User: The target is a helix-turn-helix domain protein from Treponema.

Target sequence: MAEVKENLFAGRVKKLMKENRFSQKELCEICGITEASFSRYMTQGSLPRTNVLANLANALHTTSDYLMGLETHYSYDQLEILLASSKDNLSLNQKKKLVDILMDEYKTAQSQ

Starting antibody Fv: VH: QVQLKESGPGILQPSQTLSLTCSFSGFSLSTSGSRQSWIRQPSGKGLEWLAHIFVDDRKNYNPSLKSRLKISKDTSNNQVFLKITSVDTADTATYYCVQMGVGYWGQGTSVTVSS VL: DIVLTQSPGSLAVSLGQRATISCRASESVTKLLIKYLHWYQQKPGQPPKLLIYRASNRDSGIPDRFSGSGSRTDFTLTINPVEADDVATYYCQQDLNNLSTFGAGTKLEIK

Predicted complex (target, then binder):
Amino acid sequence: MAEVKENLFAGRVKKLMKENRFSQKELCEICGITEASFSRYMTQGSLPRTNVLANLANALHTTSDYLMGLETHYSYDQLEILLASSKDNLSLNQKKKLVDILMDEYKTAQSQ
Amino acid sequence: QVQLKESGPGILQPSQTLSLTCSFSGFSLSTSGSRQSWIRQPSGKGLEWLAHIFVDDRKNYNPSLKSRLKISKDTSNNQVFLKITSVDTADTATYYCVQMGVGYWGQGTSVTVSS
Amino acid sequence: DIVLTQSPGSLAVSLGQRATISCRASESVTKLLIKYLHWYQQKPGQPPKLLIYRASNRDSGIPDRFSGSGSRTDFTLTINPVEADDVATYYCQQDLNNLSTFGAGTKLEIK
């Protein structure tokens, strides 16, 4: 259920249309939907189905997750919980790979 | 209105890391869905795209240069950055900050890698 | 990488005549009705300026004498009639899948 994210959809689509120079008519034609359906998505809080979202995302140089407000942004607390619950099931080699990933990022940040 | 201003070191020596900053005014990085991009042009030559960064922190790099490029942003200061490691004379160019899609270009900053 | 091949490399045209610049892509840059091919004008000492987006749409403030056409791999920029202010280098650019490449440019001169 993406009810909280519905307001984000209309706002994000409006900005991306302006920034990418698309009219409503053009996007509806590309996505294979009516302007009435588009207007409902923009005003009534229902989200389009997956294929319409994918076509919108492609046209607007974005992702379906961004349009739905579902882009993955793990907080430190969320990542800590996931790691703590999983670490006893990881092999030593898998643990080393995760450490290498974090160390590479840390070294990159230090050189800035 | 919207202005993009590049800054960089001007002159480098080979093997150093080139660091570029693009500062935006009249526009907020935190609310735009536009791609923020770096494009370079050697004197008298054509244009070469380097990287894009999106509002959701997705990044795309020119595949032939990807191992040497890092793009990042600081939305609180309304800035985008590019680093190019291990520079050589082929990296001598004017570097442009570009808001792709919208079509705004900075005036460019000249970078020379002296041998 | 999608290679864009522009022809000619340079072009000399009399004032009032038509200039035609070609851009050929190594693979289709048309996807789901969207043409990911754009045209830029660059005058010496200036950054590039967007002329035509998505093959045929003039950017705001671009005169009607600039037009674009084409699809898939073959695209054309037409300037008709050519005026003195049009002396510049013209680039095509594609951004399919958010990976961008440019043509090598076409230099327009008045003969």
């Amino acid at each position: 259920m993406a009810e909280v994210k519905e307001n984000l959809f209309a706002g994000r689509v409006k900005k991306l249309m302006k920034e990418n120079r698309f009219s409503q008519k053009e996007l509806c034609e590309i996505c294979g939907i009516t302007e009435a359906s588009f207007s409902r998505y923009m005003t009534q809080g229902s989200l389009p189905r997956t294929n319409v979202l994918a076509n919108l995302a492609n046209a607007l140089h974005t992702t379906s997750d961004y349009l739905m407000g579902l882009e993955t942004h793990y907080s430190y607390d969320q990542l800590e919980i996931l790691l703590a619950s999983s670490k006893d099931n990881l092999s030593l080699n898998q643990k080393k790979k995760l450490v290498d990933i974090l160390m590479d990022e840390y070294k990159t940040a230090q050189s800035q | 209105q919207v202005q993009l201003k590049e800054s960089g070191p001007g002159i480098l020596q080979p093997s150093q890391t080139l660091s570029l900053t693009c500062s935006f005014s009249g526009f907020s990085l935190s609310t735009s869905g536009s791609r923020q991009s770096w494009i370079r042009q050697p004197s008298g030559k054509g244009l070469e795209w380097l990287a894009h960064i999106f509002v959701d922190d997705r990044k795309n790099y020119n595949p032939s240069l990807k191992s040497r490029l890092k793009i990042s942003k600081d939305t609180s200061n309304n800035q985008v950055f590019l680093k190019i490691t291990s520079v050589d004379t082929a990296d001598t160019a004017t570097y442009y900050c570009v808001q792709m899609g919208v079509g705004y270009w900075g005036q460019g900053t000249s970078v020379t890698v002296s041998s | 990488d999608i290679v864009l091949t522009q022809s000619p490399g340079s072009l000399a045209v009399s004032l009032g005549q038509r200039a035609t610049i070609s851009c050929r892509a190594s693979e289709s840059v048309t996807k789901l009705l969207i043409k990911y091919l754009h045209w830029y004008q660059q005058k010496p000492g200036q950054p590039p300026k967007l002329l035509i987006y998505r093959a045929s749409n003039r950017d705001s403030g671009i005169p009607d004498r600039f037009s674009g056409s084409g699809s898939r791999t073959d695209f054309t920029l037409t300037i008709n009639p050519v005026e003195a202010d049009d002396v510049a280098t013209y680039y095509c650019q594609q951004d399919l899948n958010n990976l961008s490449t440019f043509g090598a440019g076409t230099k327009l001169e008045i003969k």

Advisor: All structures and binding outcomes here are computational predictions, and none has been measured.

User: Numbering each chain sequentially, with HC for the antibody's heavy chain and LC for its light chain, what does HC D56E+D57N do?

Advisor: This variant is predicted to bind more tightly and becomes the template for further substitutions. In CDR-H2, Glu56 still rests against target Tyr66 and adds a hydrogen bond to Thr62, while HC Arg58 gains one to the target's His61 backbone. HC position 57 has no lasting contact before or after, so glutamate's longer reach is a plausible, though unisolated, cause.

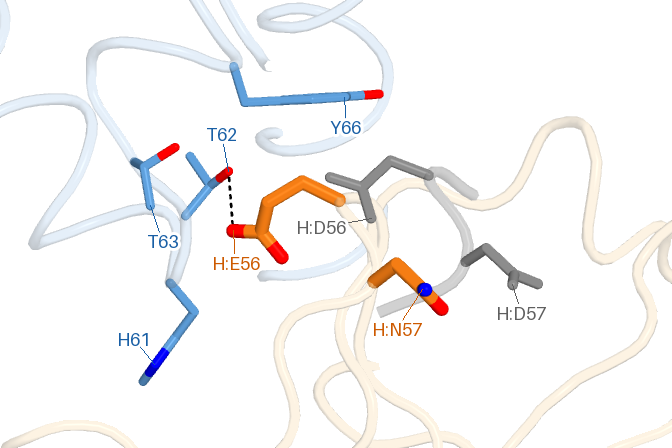
HC D56E+D57N near target His61, Thr62, Thr63 and Tyr66, with old side chains gray, new ones orange and target residues blue. Dashes in these pictures mark polar contacts in a single prediction; only those that persist from model to model count as bonds in the text.

User: What about LC Y36F+N57K?

Advisor: The calculation favors it, and both substitutions are kept. In CDR-L1, Phe36 replaces tyrosine's hydrogen bond to target Asn58 with packing and stays against His61. In CDR-L2, Lys57 forms a salt bridge with target Glu26 where asparagine had no stable partner. LC Lys31 and Leu32 also engage target Asn58 and Asn55, respectively. Either substitution could be responsible.

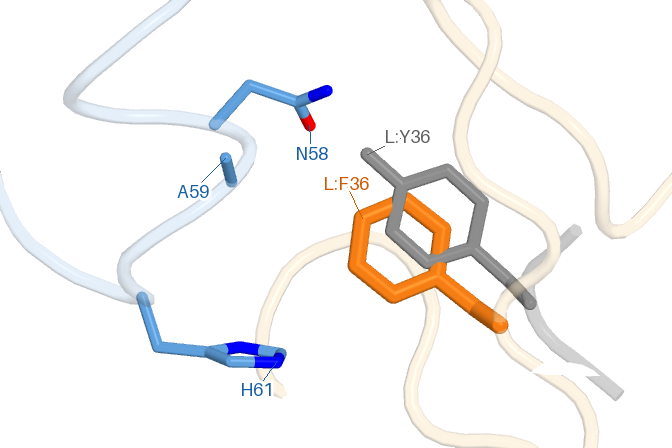
LC Y36F beside target Asn58, Ala59 and His61.

User: And HC V102L+G103D?

Advisor: This CDR-H3 pair is expected to help and joins the template. Leu102 lies against target Glu19 as valine did, but without the backbone hydrogen bonds to Glu19 and Arg21. HC Asp103, like glycine, only grazes target Arg21. HC Thr31 gains a backbone hydrogen bond to target Lys15, while HC Phe27 leaves Glu19. These contacts do not clearly explain the gain.

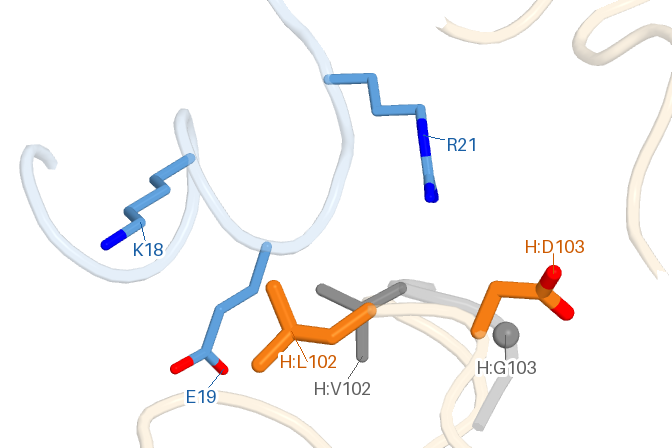
HC V102L+G103D with target Lys18, Glu19 and Arg21.

User: How does HC R35K fare?

Advisor: It is predicted to bind much more weakly. Arg35 in CDR-H1 packs against target His61, which lysine hardly reaches. Backbone hydrogen bonds from HC Thr31 and LC Lys31 also disappear, despite some new CDR-H2 packing. Since the charge is unchanged, arginine's length and flat guanidinium group probably matter.

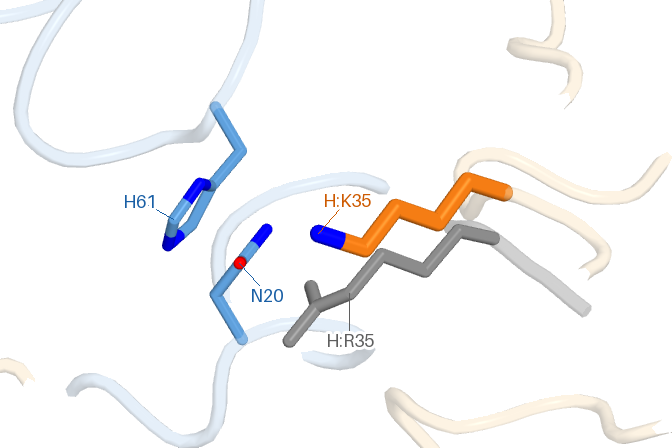
HC R35K near target Asn20 and His61.

User: What happens with LC F36L+R54G?

Advisor: The calculation strongly disfavors it and finds no reliable bound arrangement. In the template, LC Phe36 sits against target Asn58 and His61. Arg54 in CDR-L2 hydrogen-bonds to the backbone of target Asn20 and Arg21, leans on Phe22 and pairs with Glu26. Glycine has no side chain to do this, though the leucine may share the blame.

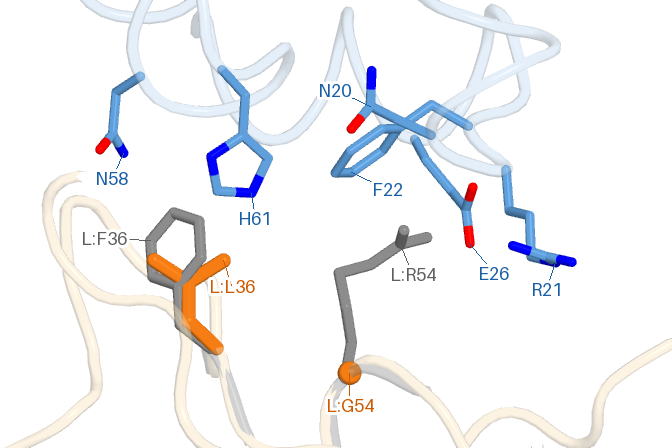
LC F36L+R54G laid onto the template's pose, with target Asn20, Arg21, Phe22, Glu26, Asn58 and His61.

User: And HC S32R+R58Y?

Advisor: This is expected to hurt. In CDR-H1, Ser32 hydrogen-bonds to target Glu19, whereas arginine brings a positive charge close to target Lys18. HC Gly33 and Ser34 also lose contacts with Glu19. HC Tyr58 settles more closely on target Thr62 and Thr63 than arginine did, but repulsion and the disturbed loop may outweigh that.

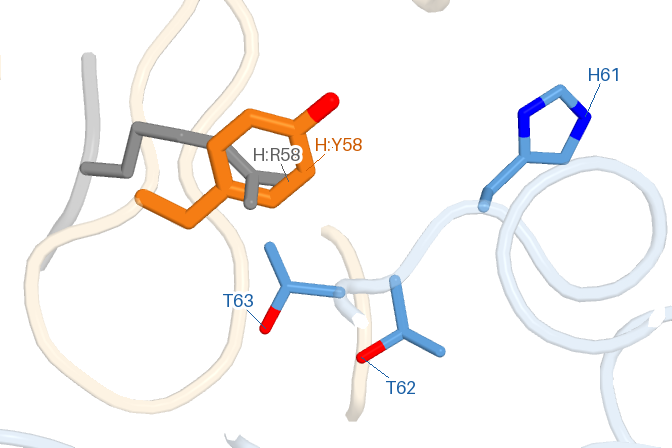
HC R58Y beside target His61, Thr62 and Thr63.

User: What does HC D103E do?

Advisor: Predicted binding is about the same, so Asp103 stays. Both acids merely skim target Arg21, and restored backbone hydrogen bonds from HC Leu102 to target Glu19 and Arg21 bring no evident benefit.

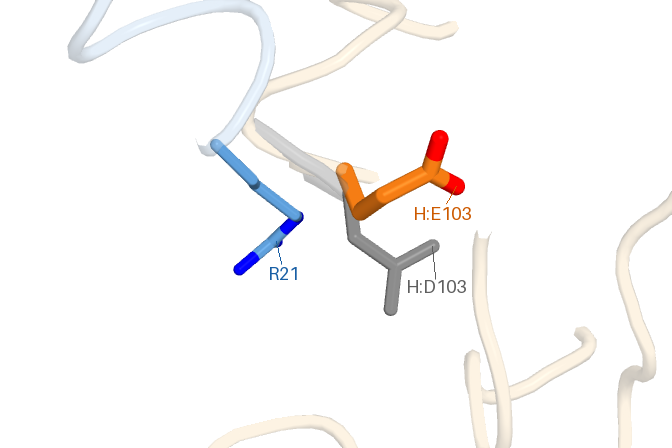
HC D103E near target Arg21, with the template laid onto the variant's pose.

User: How about HC R35N+E56G?

Advisor: Much weaker binding is predicted. HC Asn35 loses the hold on target His61, and HC Gly56 only brushes target Tyr66, where glutamate packed. New contacts from HC Phe54 and Arg58 apparently cannot compensate. This fits a need for HC Arg35, although the glycine may cost something too.

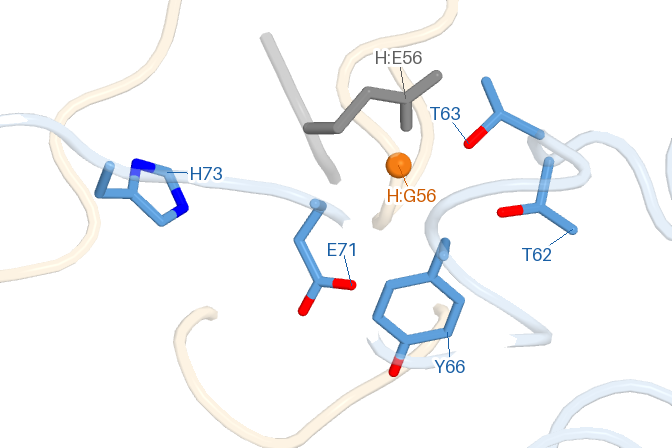
HC E56G with target Thr62, Thr63, Tyr66, Glu71 and His73.

User: And HC V55I?

Advisor: The calculation is indifferent, and the template keeps valine. Either side chain in CDR-H2 rests on target Tyr66, so the extra carbon seems to add little.

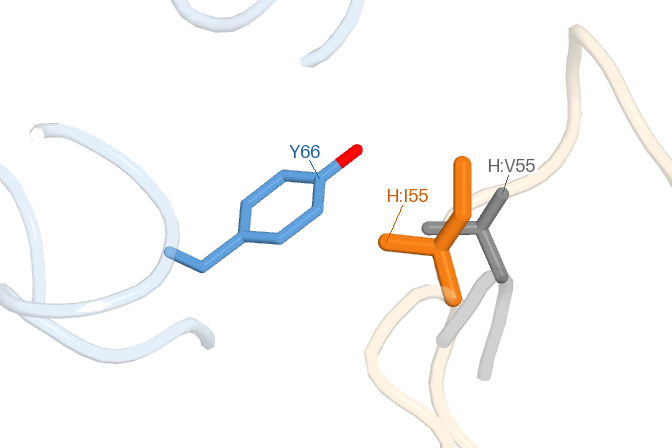
HC V55I beside target Tyr66.

User: What about HC T31V + LC D95E?

Advisor: No real change is expected, and neither is kept. HC Val31 loses threonine's backbone hydrogen bond to target Lys15. In CDR-L3, Glu95 retains aspartate's packing on target His61 but not its hydrogen bond. New hydrogen bonds from HC Arg35 to target Asn20 and from HC Leu102's backbone to target Arg21 may offset these losses.

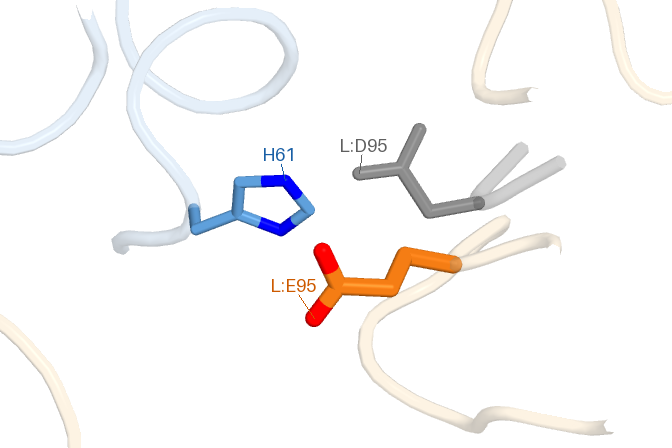
LC D95E beside target His61.

User: How does HC S32I fare?

Advisor: It is predicted to bind more tightly and becomes the template. Isoleucine gives up serine's hydrogen bond to target Glu19 and only lightly touches Lys15 and Glu19, so the contacts leave the gain unexplained. That bond appears dispensable, which suggests that any penalty from arginine here comes from its charge or length.

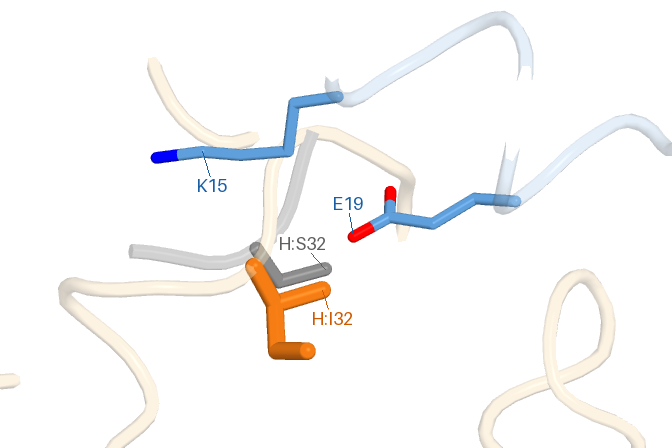
HC S32I near target Lys15 and Glu19.

User: And LC K31L+N98W?

Advisor: This is expected to hurt badly. In CDR-L1, Leu31 loses lysine's packing and backbone hydrogen bond with target Asn58, and LC Leu32 and Phe36 also leave that residue. In CDR-L3, Trp98 stays against target His61 but trades asparagine's hydrogen bond to it for one to the Thr62 backbone. Despite new contacts elsewhere, the loosened grip on Asn58 and His61 may be decisive.

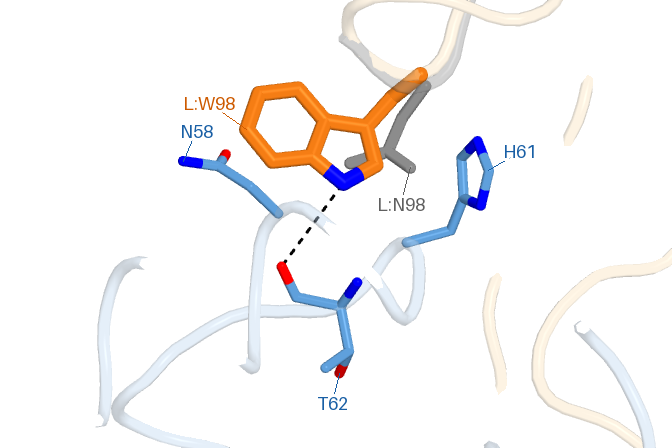
LC N98W with target Asn58, His61 and Thr62.

User: What happens with HC V55I + LC R54M?

Advisor: It is strongly disfavored by the calculation, which cannot place the antibody with confidence. HC V55I alone is neutral on the earlier template, so suspicion falls on LC R54M. Methionine is long, but cannot supply arginine's salt bridge to target Glu26 or its hydrogen bonds to the target backbone.

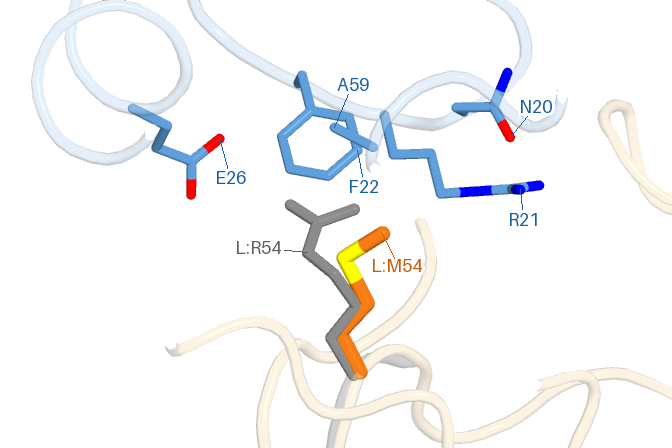
LC R54M laid onto the template's pose, with target Asn20, Arg21, Phe22, Glu26 and Ala59.

User: What about LC Y53V+N98L?

Advisor: This variant is predicted to bind more weakly. LC Val53, in the framework, still meets target Arg21 as tyrosine did. LC Leu98 packs against target His61 but cannot keep asparagine's hydrogen bond, and HC Arg35 slips off His61 too. Those losses may matter, though the smaller valine could contribute.

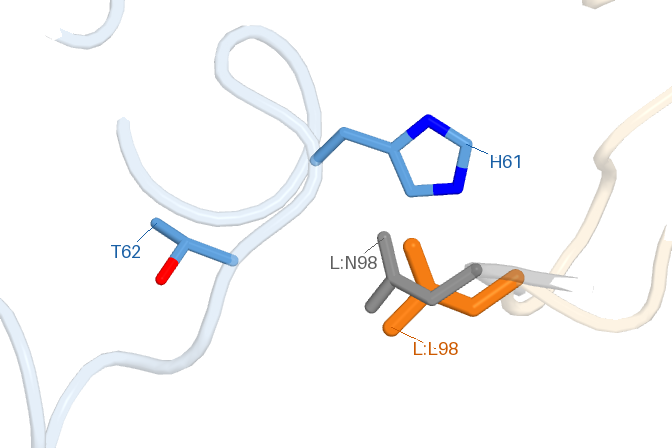
LC N98L near target His61 and Thr62.

User: And HC R58F + LC R54D?

Advisor: The calculation heavily disfavors it and yields no trustworthy complex. HC Arg58 only skirts target His61, Thr62 and Thr63 in the template, so the likelier cause is LC Asp54, which removes arginine's network and would put a negative charge near target Glu26.

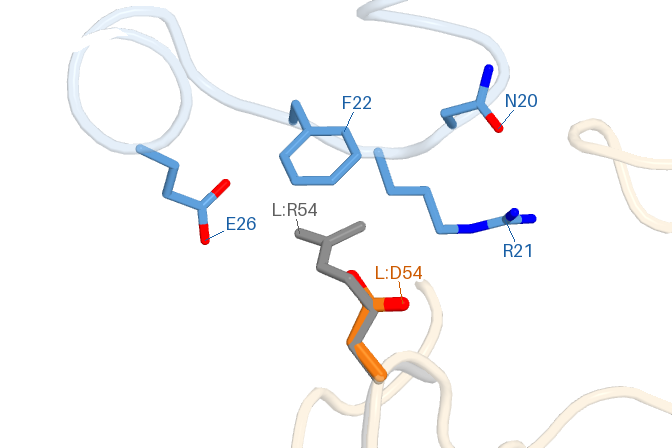
LC R54D laid onto the template's pose, with target Asn20, Arg21, Phe22 and Glu26.

User: What does HC L102R do?

Advisor: Weaker binding is predicted. Leucine's packing against target Glu19 gives way to a positive charge near target Lys18, and HC Ser34 loses its packing on Glu19. Repulsion is a reasonable inference, as with HC S32R.

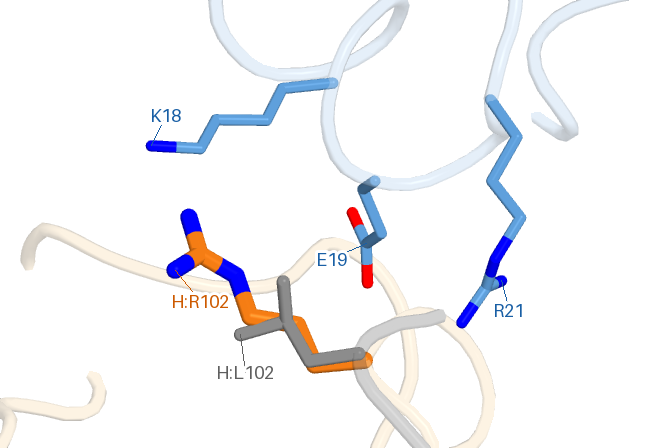
HC L102R with target Lys18, Glu19 and Arg21.

User: How about HC R58Y + LC N98A?

Advisor: The pair is expected to hurt greatly. HC Tyr58 again lies on target Thr62 and Thr63, but LC Ala98 loses asparagine's hold on target His61. The antibody shifts, bringing HC Phe54 onto target Leu16, Thr62 and Tyr66 while breaking CDR-H1 backbone hydrogen bonds to target Lys15 and Glu19. Either substitution could drive the shift.

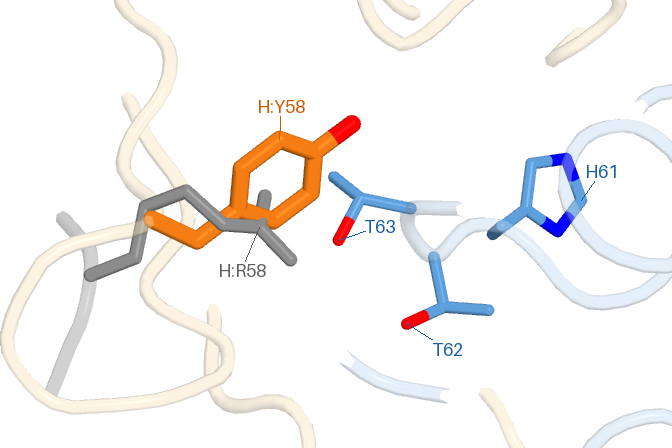
HC R58Y near target His61, Thr62 and Thr63.

User: Which design is best overall?

Advisor: The template carrying HC S32I+D56E+D57N+V102L+G103D and LC Y36F+N57K. It is predicted to bind far more tightly than the starting Fv, with a confidently modelled interface.

Its sequence: VH: QVQLKESGPGILQPSQTLSLTCSFSGFSLSTIGSRQSWIRQPSGKGLEWLAHIFVENRKNYNPSLKSRLKISKDTSNNQVFLKITSVDTADTATYYCVQMGLDYWGQGTSVTVSS VL: DIVLTQSPGSLAVSLGQRATISCRASESVTKLLIKFLHWYQQKPGQPPKLLIYRASKRDSGIPDRFSGSGSRTDFTLTINPVEADDVATYYCQQDLNNLSTFGAGTKLEIK

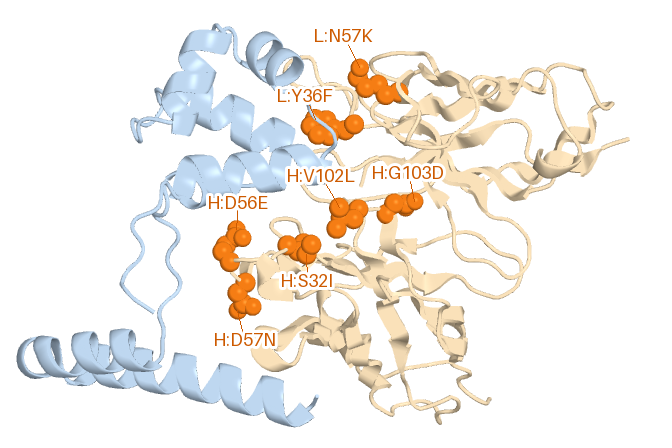
The final complex, with the target pale blue, the antibody pale orange and side chains that differ from the start as orange spheres.

User: What does this target want from a binder?

Advisor: The predictions most clearly favor two arginines: LC Arg54, tying together target Glu26, Phe22 and the nearby backbone, and HC Arg35 against target His61, where even lysine falls short. His61 also seems to suit a small hydrogen-bonding partner, LC Asn98, although every replacement there comes with another substitution.

The favored design puts HC Glu56 on target Tyr66, LC Phe36 on target Asn58 and His61, LC Lys57 opposite target Glu26 and HC Leu102 against target Glu19, each introduced as half of a pair. It preserves the CDR-H1 backbone bonds to Glu19 and the CDR-L1 contacts with Asn58. Nonpolar isoleucine is favored at HC 32, and conservative changes at HC 55 and 103 are tolerated.

The predictions argue against placing arginine near target Lys18, from HC 32 or 102, and against giving up the contacts of LC Arg54, HC Arg35 or LC Asn98, even when new packing appears elsewhere.